# Shaping a minibinder against the NudC domain-containing protein 2 CS domain

Target, the CS domain of mouse NudC domain-containing protein 2: CGTPWGQWYQTLEEVFIEVQVPPGTRAQDIQCGLQSRHVALAVGGREILKGKLFDSTIADEGTWTLEDRKMVRIVLTKTKRDAANCWTSLL

Starting minibinder, 69 residues: MSEERRRMIEAQRYLRLIKRALREGDKERGREIAREAAREGLEDILEDIARNNGDSPELLRVVREGLRD

This is the structural model for those sequences.
């Protein structure tokens, strides 16, 4: 699924969020909050993504990475993982 | 998909599995997962992303312990 800031997609167990960030962004410039039902991402204090997730995730398993100094990749683990729980939106 | 992206994705998967092991109270399993990542050549990436993703010193400690041996 495409968005103005990048894309998101999912598997049965996981949600993936890929956010384009300015070239030259460093990991220390990133503020990323990953809670059970909320996500927030800011770069240099500029909020790019913030909101309540479609459904809950396991907060202690959420991770983020910075790829090639141009993309942040967030991976979240769904609490509900059967086929009936496909997310129809990110937020 | 570039090789760098593949390595980053795989390292992120290893980190998530380590976090799951710690949530389950299994520090030894966390260390084992870190050793698996090192065998795949991901040790520097794994340590770096663990540093960025850890609000807890426990995560980074377990990763470093597994990477050490």
């Amino acid at each position: 699924c495409g968005t103005p800031w990048g894309q998101w997609y999912q598997t049965l167990e996981e949600v993936f969020i890929e956010v384009q960030v300015p070239p030259g962004t460093r990991a220390q410039d990133i503020q990323c909050g990953l809670q059970s039902r909320h996500v927030a991402l800011a770069v240099g204090g500029r909020e790019i993504l913030k909101g309540k997730l479609f459904d809950s995730t396991i907060a202690d398993e959420g991770t983020w990475t910075l790829e090639d100094r141009k993309m942040v990749r967030i991976v979240l683990t769904k609490t509900k993982r059967d086929a009936a729980n496909c997310w129809t939106s990110l937020l | 998909m570039s090789e760098e992206r593949r390595r980053m994705i795989e390292a992120q998967r290893y980190l998530r599995l380590i976090k799951r092991a710690l949530r389950e109270g299994d520090k030894e399993r966390g260390r084992e997962i870190a050793r698996e990542a090192a065998r795949e050549g991901l040790e520097d990436i794994l340590e770096d992303i663990a540093r960025n993703n850890g609000d807890s010193p426990e995560l980074l400690r377990v990763v470093r312990e597994g990477l050490r041996d």

The target site centred on a strand bearing Thr63, Trp64 and Thr65. Acidic residues flanked it: Glu14, Asp60 and Glu61 at one end, and Glu18, Glu67 and Asp68, near the basic Arg73, at the other. The binder met this surface with its first and third helices.

All structures and binding outcomes here are computed predictions, with no affinity measurements behind them.

## Round 1: R5W/M8H/N53Y

R5W/M8H/N53Y greatly reduced predicted binding, and the starting design remained the running best. Binder Arg5 had formed salt bridges with target Glu18 and Glu67, binder Met8 had rested against target Thr65 and Glu67, and binder Asn53 had hydrogen-bonded to the target's Trp64 backbone. Aromatic rings may have disrupted these contacts, but the variant could not be placed reliably.

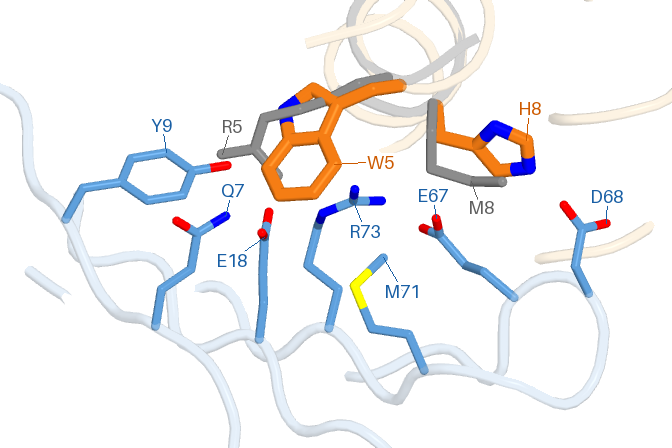
R5W/M8H, with the old binder laid onto the new pose, showing old side chains in gray, new ones in orange and target residues, including Glu18, Glu67 and Arg73, in blue. In every panel, a dashed line is a polar contact in that particular model; the text goes by what most predictions agree on, which may be fewer bonds.

## Round 2: M8T/I9R/K19L

M8T/I9R/K19L improved predicted binding and became the running best. Where binder Ile9 had only leaned on target Arg73, arginine added salt bridges to target Glu18 and Glu67, plausibly outweighing repulsion from Arg73. Binder Thr8 still touched target Thr65, and binder Leu19 stayed against target Glu61, without lysine's hydrogen bond to the Gly62 backbone. The edits' separate contributions were unresolved.

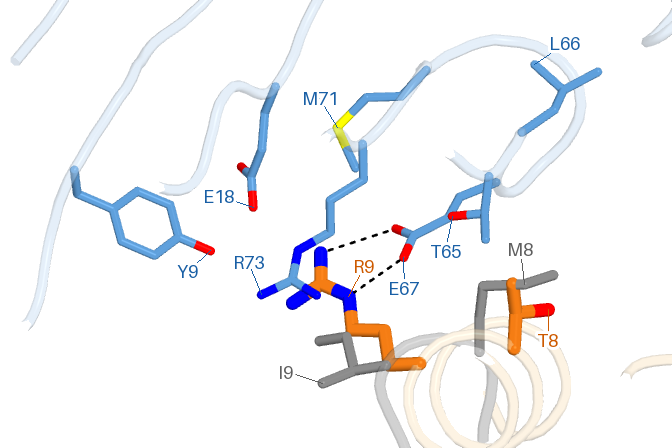
I9R/M8T beside target Glu18, Thr65, Glu67 and Arg73.

## Round 3: R9I/I45L/D69Q

By the model, R9I/I45L/D69Q was less likely to bind, and it was dropped. Binder Ile9 lay against target Phe16 and Arg73 but could not pair with the glutamates, and binder Arg5 also lost its salt bridges. Binder positions 45 and 69 made no lasting target contact, so lost charge pairing seemed the likeliest cause.

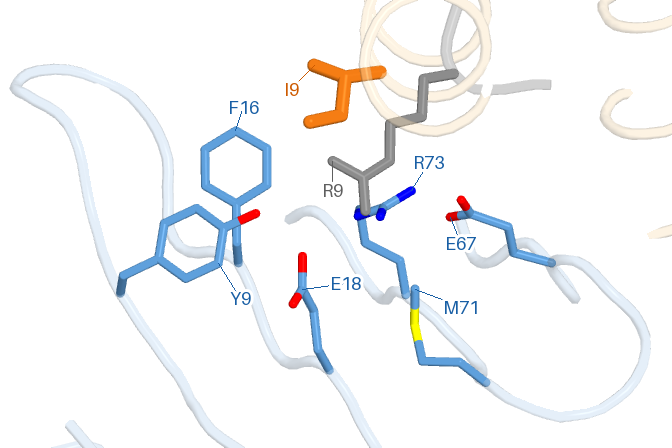
R9I among target Phe16, Glu18, Glu67 and Arg73.

## Round 4: R9W/Q12T/R20H

Predicted binding was reduced with R9W/Q12T/R20H, so the running best stood. Binder Trp9 and His20 offered hydrogen bonds to target Glu67 and Glu61, respectively, in place of salt bridges. Binder Gln12 had hydrogen-bonded to target Thr63, Thr65 and the Arg73 backbone, whereas the shorter threonine only grazed the surface. Any of these changes could have contributed.

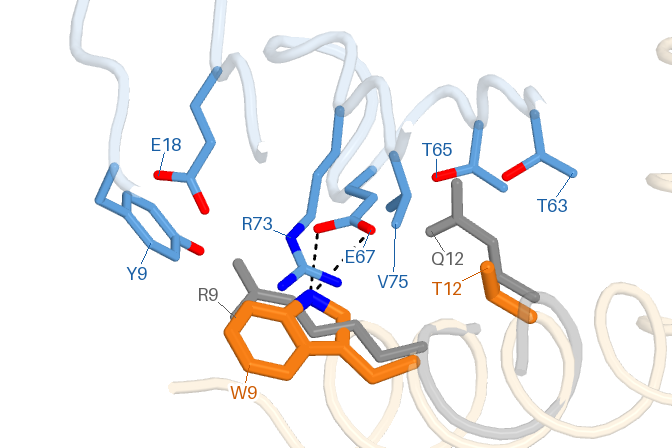
R9W/Q12T with target Thr63, Thr65, Glu67 and Arg73.

## Round 5: R9W/K27E/I45L

R9W/K27E/I45L reduced predicted binding and was discarded. Of the edited binder residues, only Trp9 consistently touched the target, again trading salt bridges with Glu18 and Glu67 for a hydrogen bond to Glu67. A neutral hydrogen-bond donor appeared to be a poor substitute for a positive charge here.

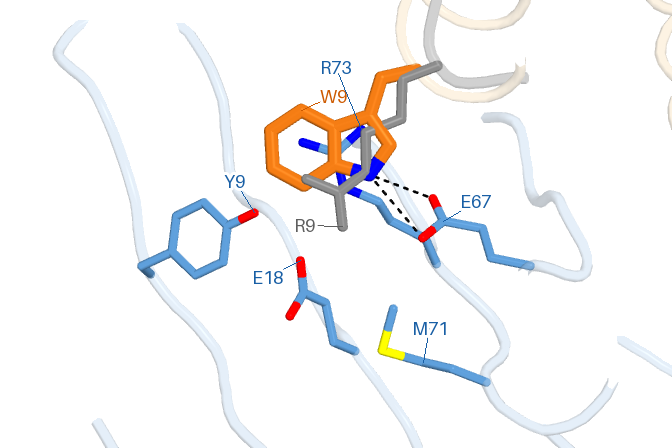
R9W near target Glu18, Glu67 and Arg73.

## Round 6: R9E/R16N/N53Y

With R9E/R16N/N53Y, the design was far less likely to bind, by the model, and was rejected. No dependable binding arrangement emerged. Binder Glu9 probably put negative charge beside the target's glutamates, while the other edits removed side chains that had bonded to target Glu14, Thr77 and the Trp64 backbone.

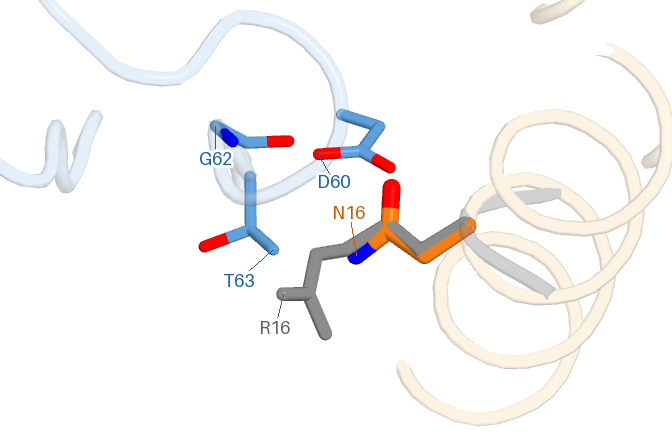
R16N, with the old binder laid onto the new pose, beside target Asp60, Gly62 and Thr63.

## Round 7: E24L/I33V

E24L/I33V slightly improved predicted binding and was carried forward. These binder positions, in the first and second helices, had no persistent contact with the target before or after, so the contacts did not explain the gain.

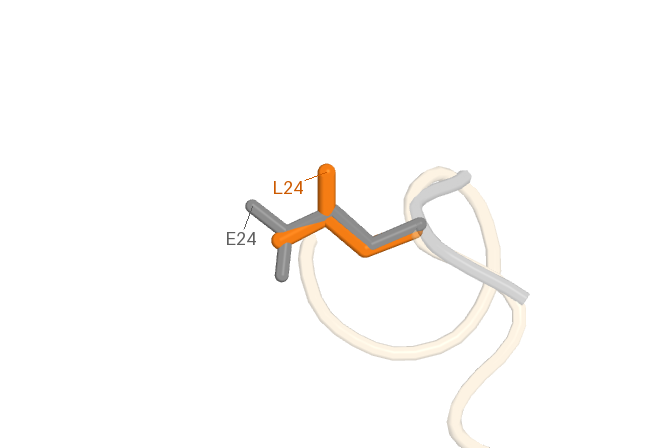
E24L, with no target residue close enough to draw.

## Round 8: I45L/R51E/E58T

I45L/R51E/E58T left predicted binding essentially unchanged and was not kept. These residues, in the binder's third and fourth helices, did not steadily engage the target. The result suggested that I45L had not driven the losses in rounds 3 and 5.

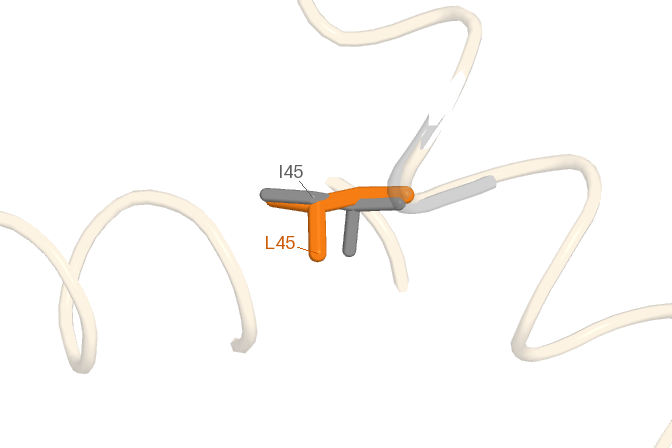
I45L, with no target residue near enough to appear.

## Round 9: D48E/G54R/L67I

Predicted binding was greatly improved by D48E/G54R/L67I, giving a new running best. Binder Gly54, in the loop after the third helix, had made no stable target contact; arginine there hydrogen-bonded to the backbone of target Asp60 and Gly62. Its long side chain is well suited to reaching a loop's carbonyl oxygens. Binder Glu48 and Ile67 stayed off the interface, making Arg54 the likeliest contributor, though it was not tested alone.

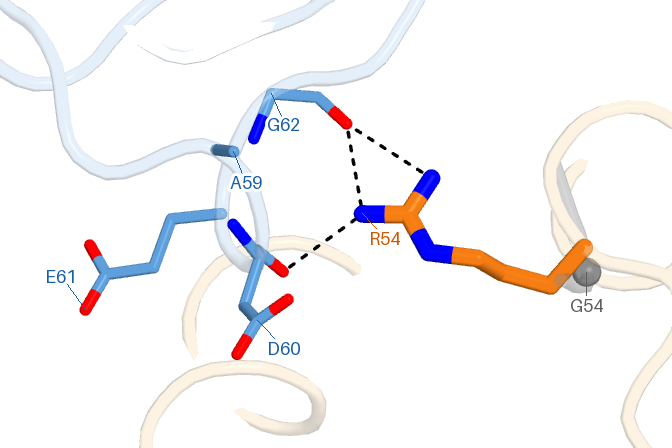
G54R beside target Ala59, Asp60, Glu61 and Gly62.

## Round 10: R5E/R9H/L19Y

R5E/R9H/L19Y sharply reduced predicted binding and was set aside. Binder Glu5 found a salt bridge with target Arg69 but faced the like charge of target Glu67. Binder His9 hydrogen-bonded to that glutamate without arginine's salt bridges. Binder Tyr19 settled against target Asp60, Glu61 and Thr63, while binder Arg54 exchanged its backbone bonds for a salt bridge to target Asp60. Both charge mismatch and the disturbed loop contact may have mattered.

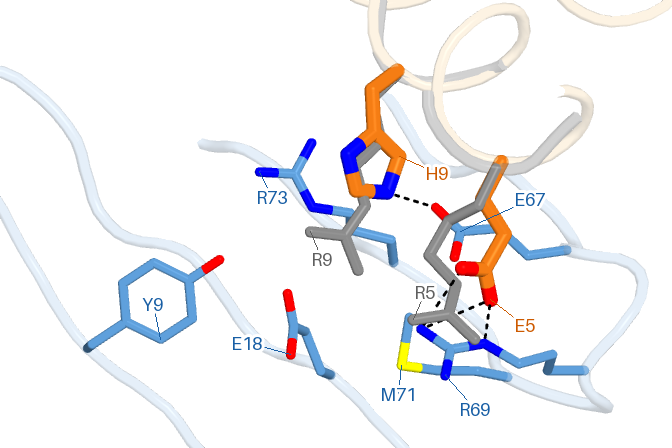
R9H/R5E with target Glu18, Glu67, Arg69 and Arg73.

## Round 11: E28A/D69Q

E28A/D69Q made the design slightly more likely to bind, by the model, and both edits were kept. Neither binder position, one in the second helix and one at the chain's end, held a target contact that would account for this.

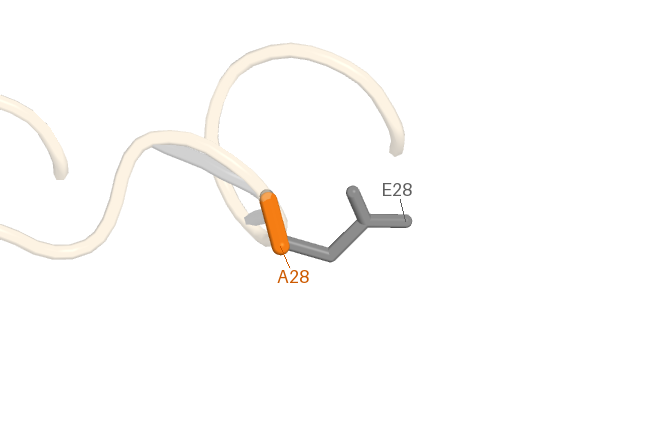
E28A, with no target residue within drawing range.

## Round 12: R5Y/R16L

After R5Y/R16L, predicted binding was reduced, and the running best stayed. Binder Arg5 had paired with target Glu67 and Asp68; binder Arg16 had paired with target Glu14 and Glu61 and hydrogen-bonded to Thr77. The replacements merely rested against target Glu67 and Glu61. A new salt bridge from binder Arg13 to target Glu14 apparently did not compensate.

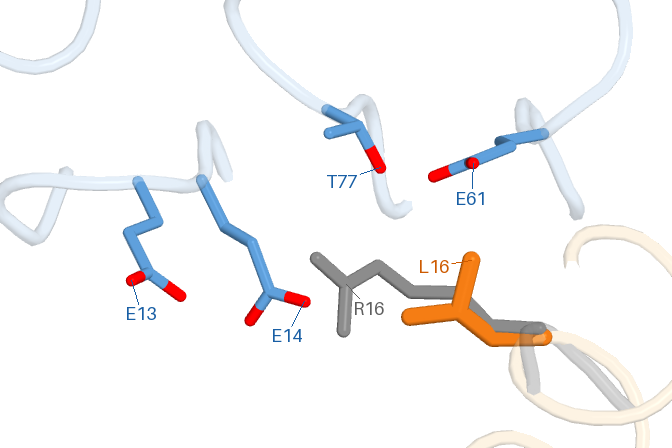
R16L among target Glu13, Glu14, Glu61 and Thr77.

## Round 13: Q12L/N52W

Predicted binding was about unchanged with Q12L/N52W, which was not adopted. Binder Leu12 touched target Thr63 and Thr65 but gave up glutamine's hydrogen bonds. Binder Trp52 spread beyond target Trp64 onto Ala27, Thr65 and Leu66. The broader packing may have offset the lost bonds, or neither change may have mattered much.

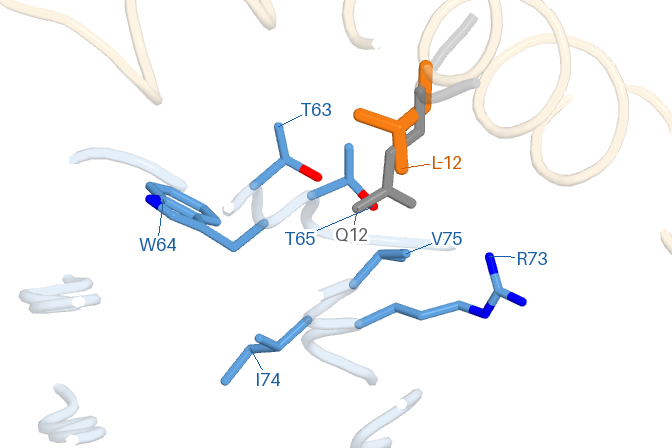
Q12L beside target Thr63, Thr65, Arg73 and Val75.

## Round 14: L19N

L19N alone reduced predicted binding, so leucine was retained. Both side chains only brushed the target around Asp60 and Thr63, but other contacts slipped: binder Arg16 lost its salt bridge to target Glu61, binder Asn53 its packing against target Thr63, and binder Arg54 its bond to the target's Asp60 backbone. Leucine may have helped position these residues.

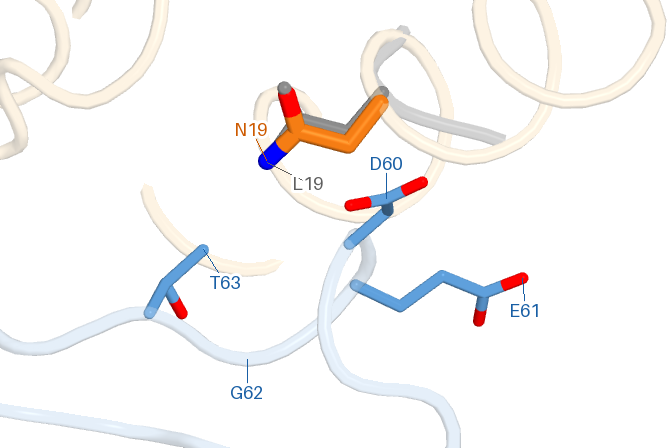
L19N near target Asp60, Glu61, Gly62 and Thr63.

## Round 15: T8A/R9I/I49V

The model found T8A/R9I/I49V less likely to bind, and it was dropped. Binder Ile9 still lay against target Glu67 and Arg73, but arginine's salt bridges were gone. Binder Ala8 touched target Glu67 instead of Thr65, which binder Val49 still reached. The result fitted a need for charge at position 9, although the smaller side chains at 8 and 49 may have contributed.

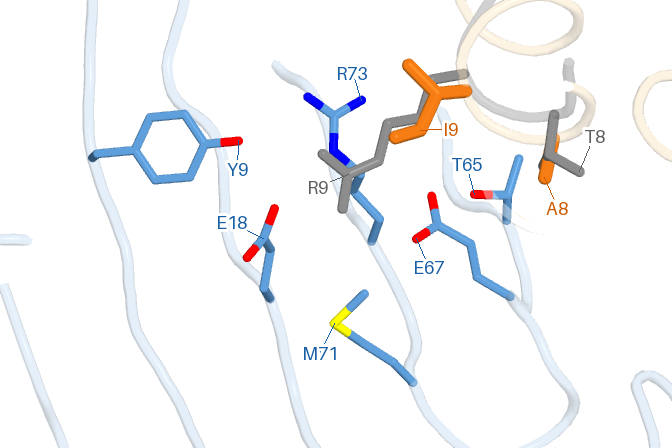
R9I/T8A with target Glu18, Thr65, Glu67 and Arg73.

## Round 16: Q12D

Q12D slightly improved predicted binding and was kept. Binder Asp12 retained a hydrogen bond to target Thr63 and packing against Thr65, but lost glutamine's other hydrogen bonds, which evidently were dispensable. Elsewhere, binder Ser2 gained a hydrogen bond to target Asp68, while binder Arg16 lost its salt bridge to target Glu61. These mixed changes did not clearly explain the gain.

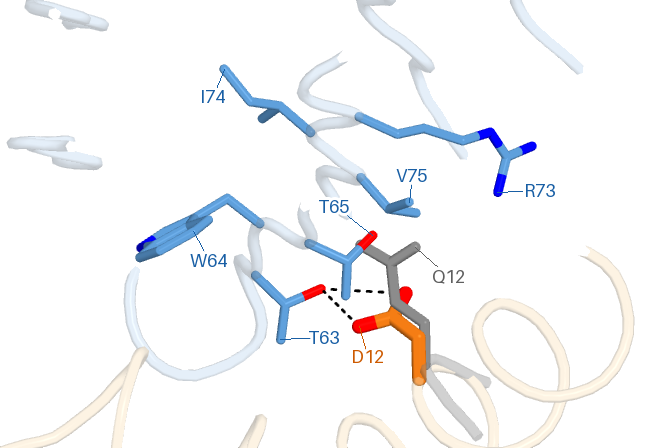
Q12D beside target Thr63, Thr65, Arg73 and Val75.

## The overall best design

The round 16 design was the overall best, with predicted binding greatly improved over the start. It carried M8T/I9R/Q12D/K19L/E24L/E28A/I33V/D48E/G54R/L67I/D69Q.

Final sequence: MSEERRRTREADRYLRLILRALRLGDKARGREVAREAAREGLEDILEEIARNNRDSPELLRVVREGIRQ

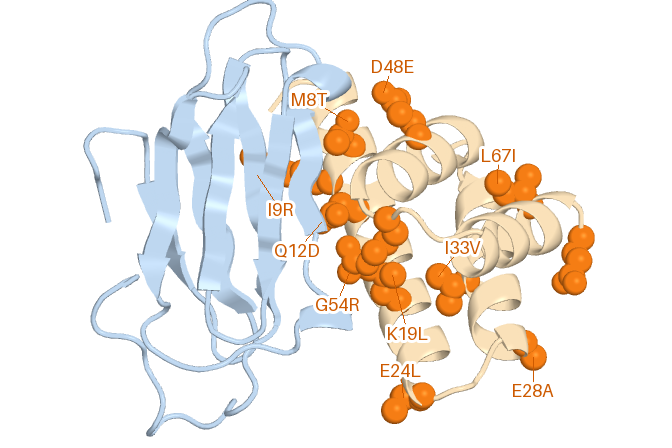
The whole final complex, with the target in pale blue, the binder in pale orange and side chains that differ from the start as orange spheres.

## What this target wants

The predictions favored arginines facing the target's acidic flanks: binder Arg5 and Arg9 toward target Glu18, Glu67 and Asp68, and binder Arg16, Arg20 and Arg23 toward target Glu14 and Glu61. Binder Arg9 had the most repeated support, although it always changed alongside other residues. The largest predicted gain included binder Arg54, a long hydrogen-bond donor reaching the target's loop backbone.

Over the target's central strand, the favored binder used moderately sized side chains: Thr8, Leu15 and Ile49 against the threonines, Asp12 bonding to target Thr63, and Asn52 and Asn53 against target Trp64. Binder position 12 accepted some variety, while position 19 did better with leucine than asparagine.

The predictions argued against neutral or acidic replacements for binder Arg5, Arg9 and Arg16, even ones that preserved packing. Tyrosine at binder position 53 also warranted caution: it was never tested alone, but both variants carrying it were far less likely to bind, by the model.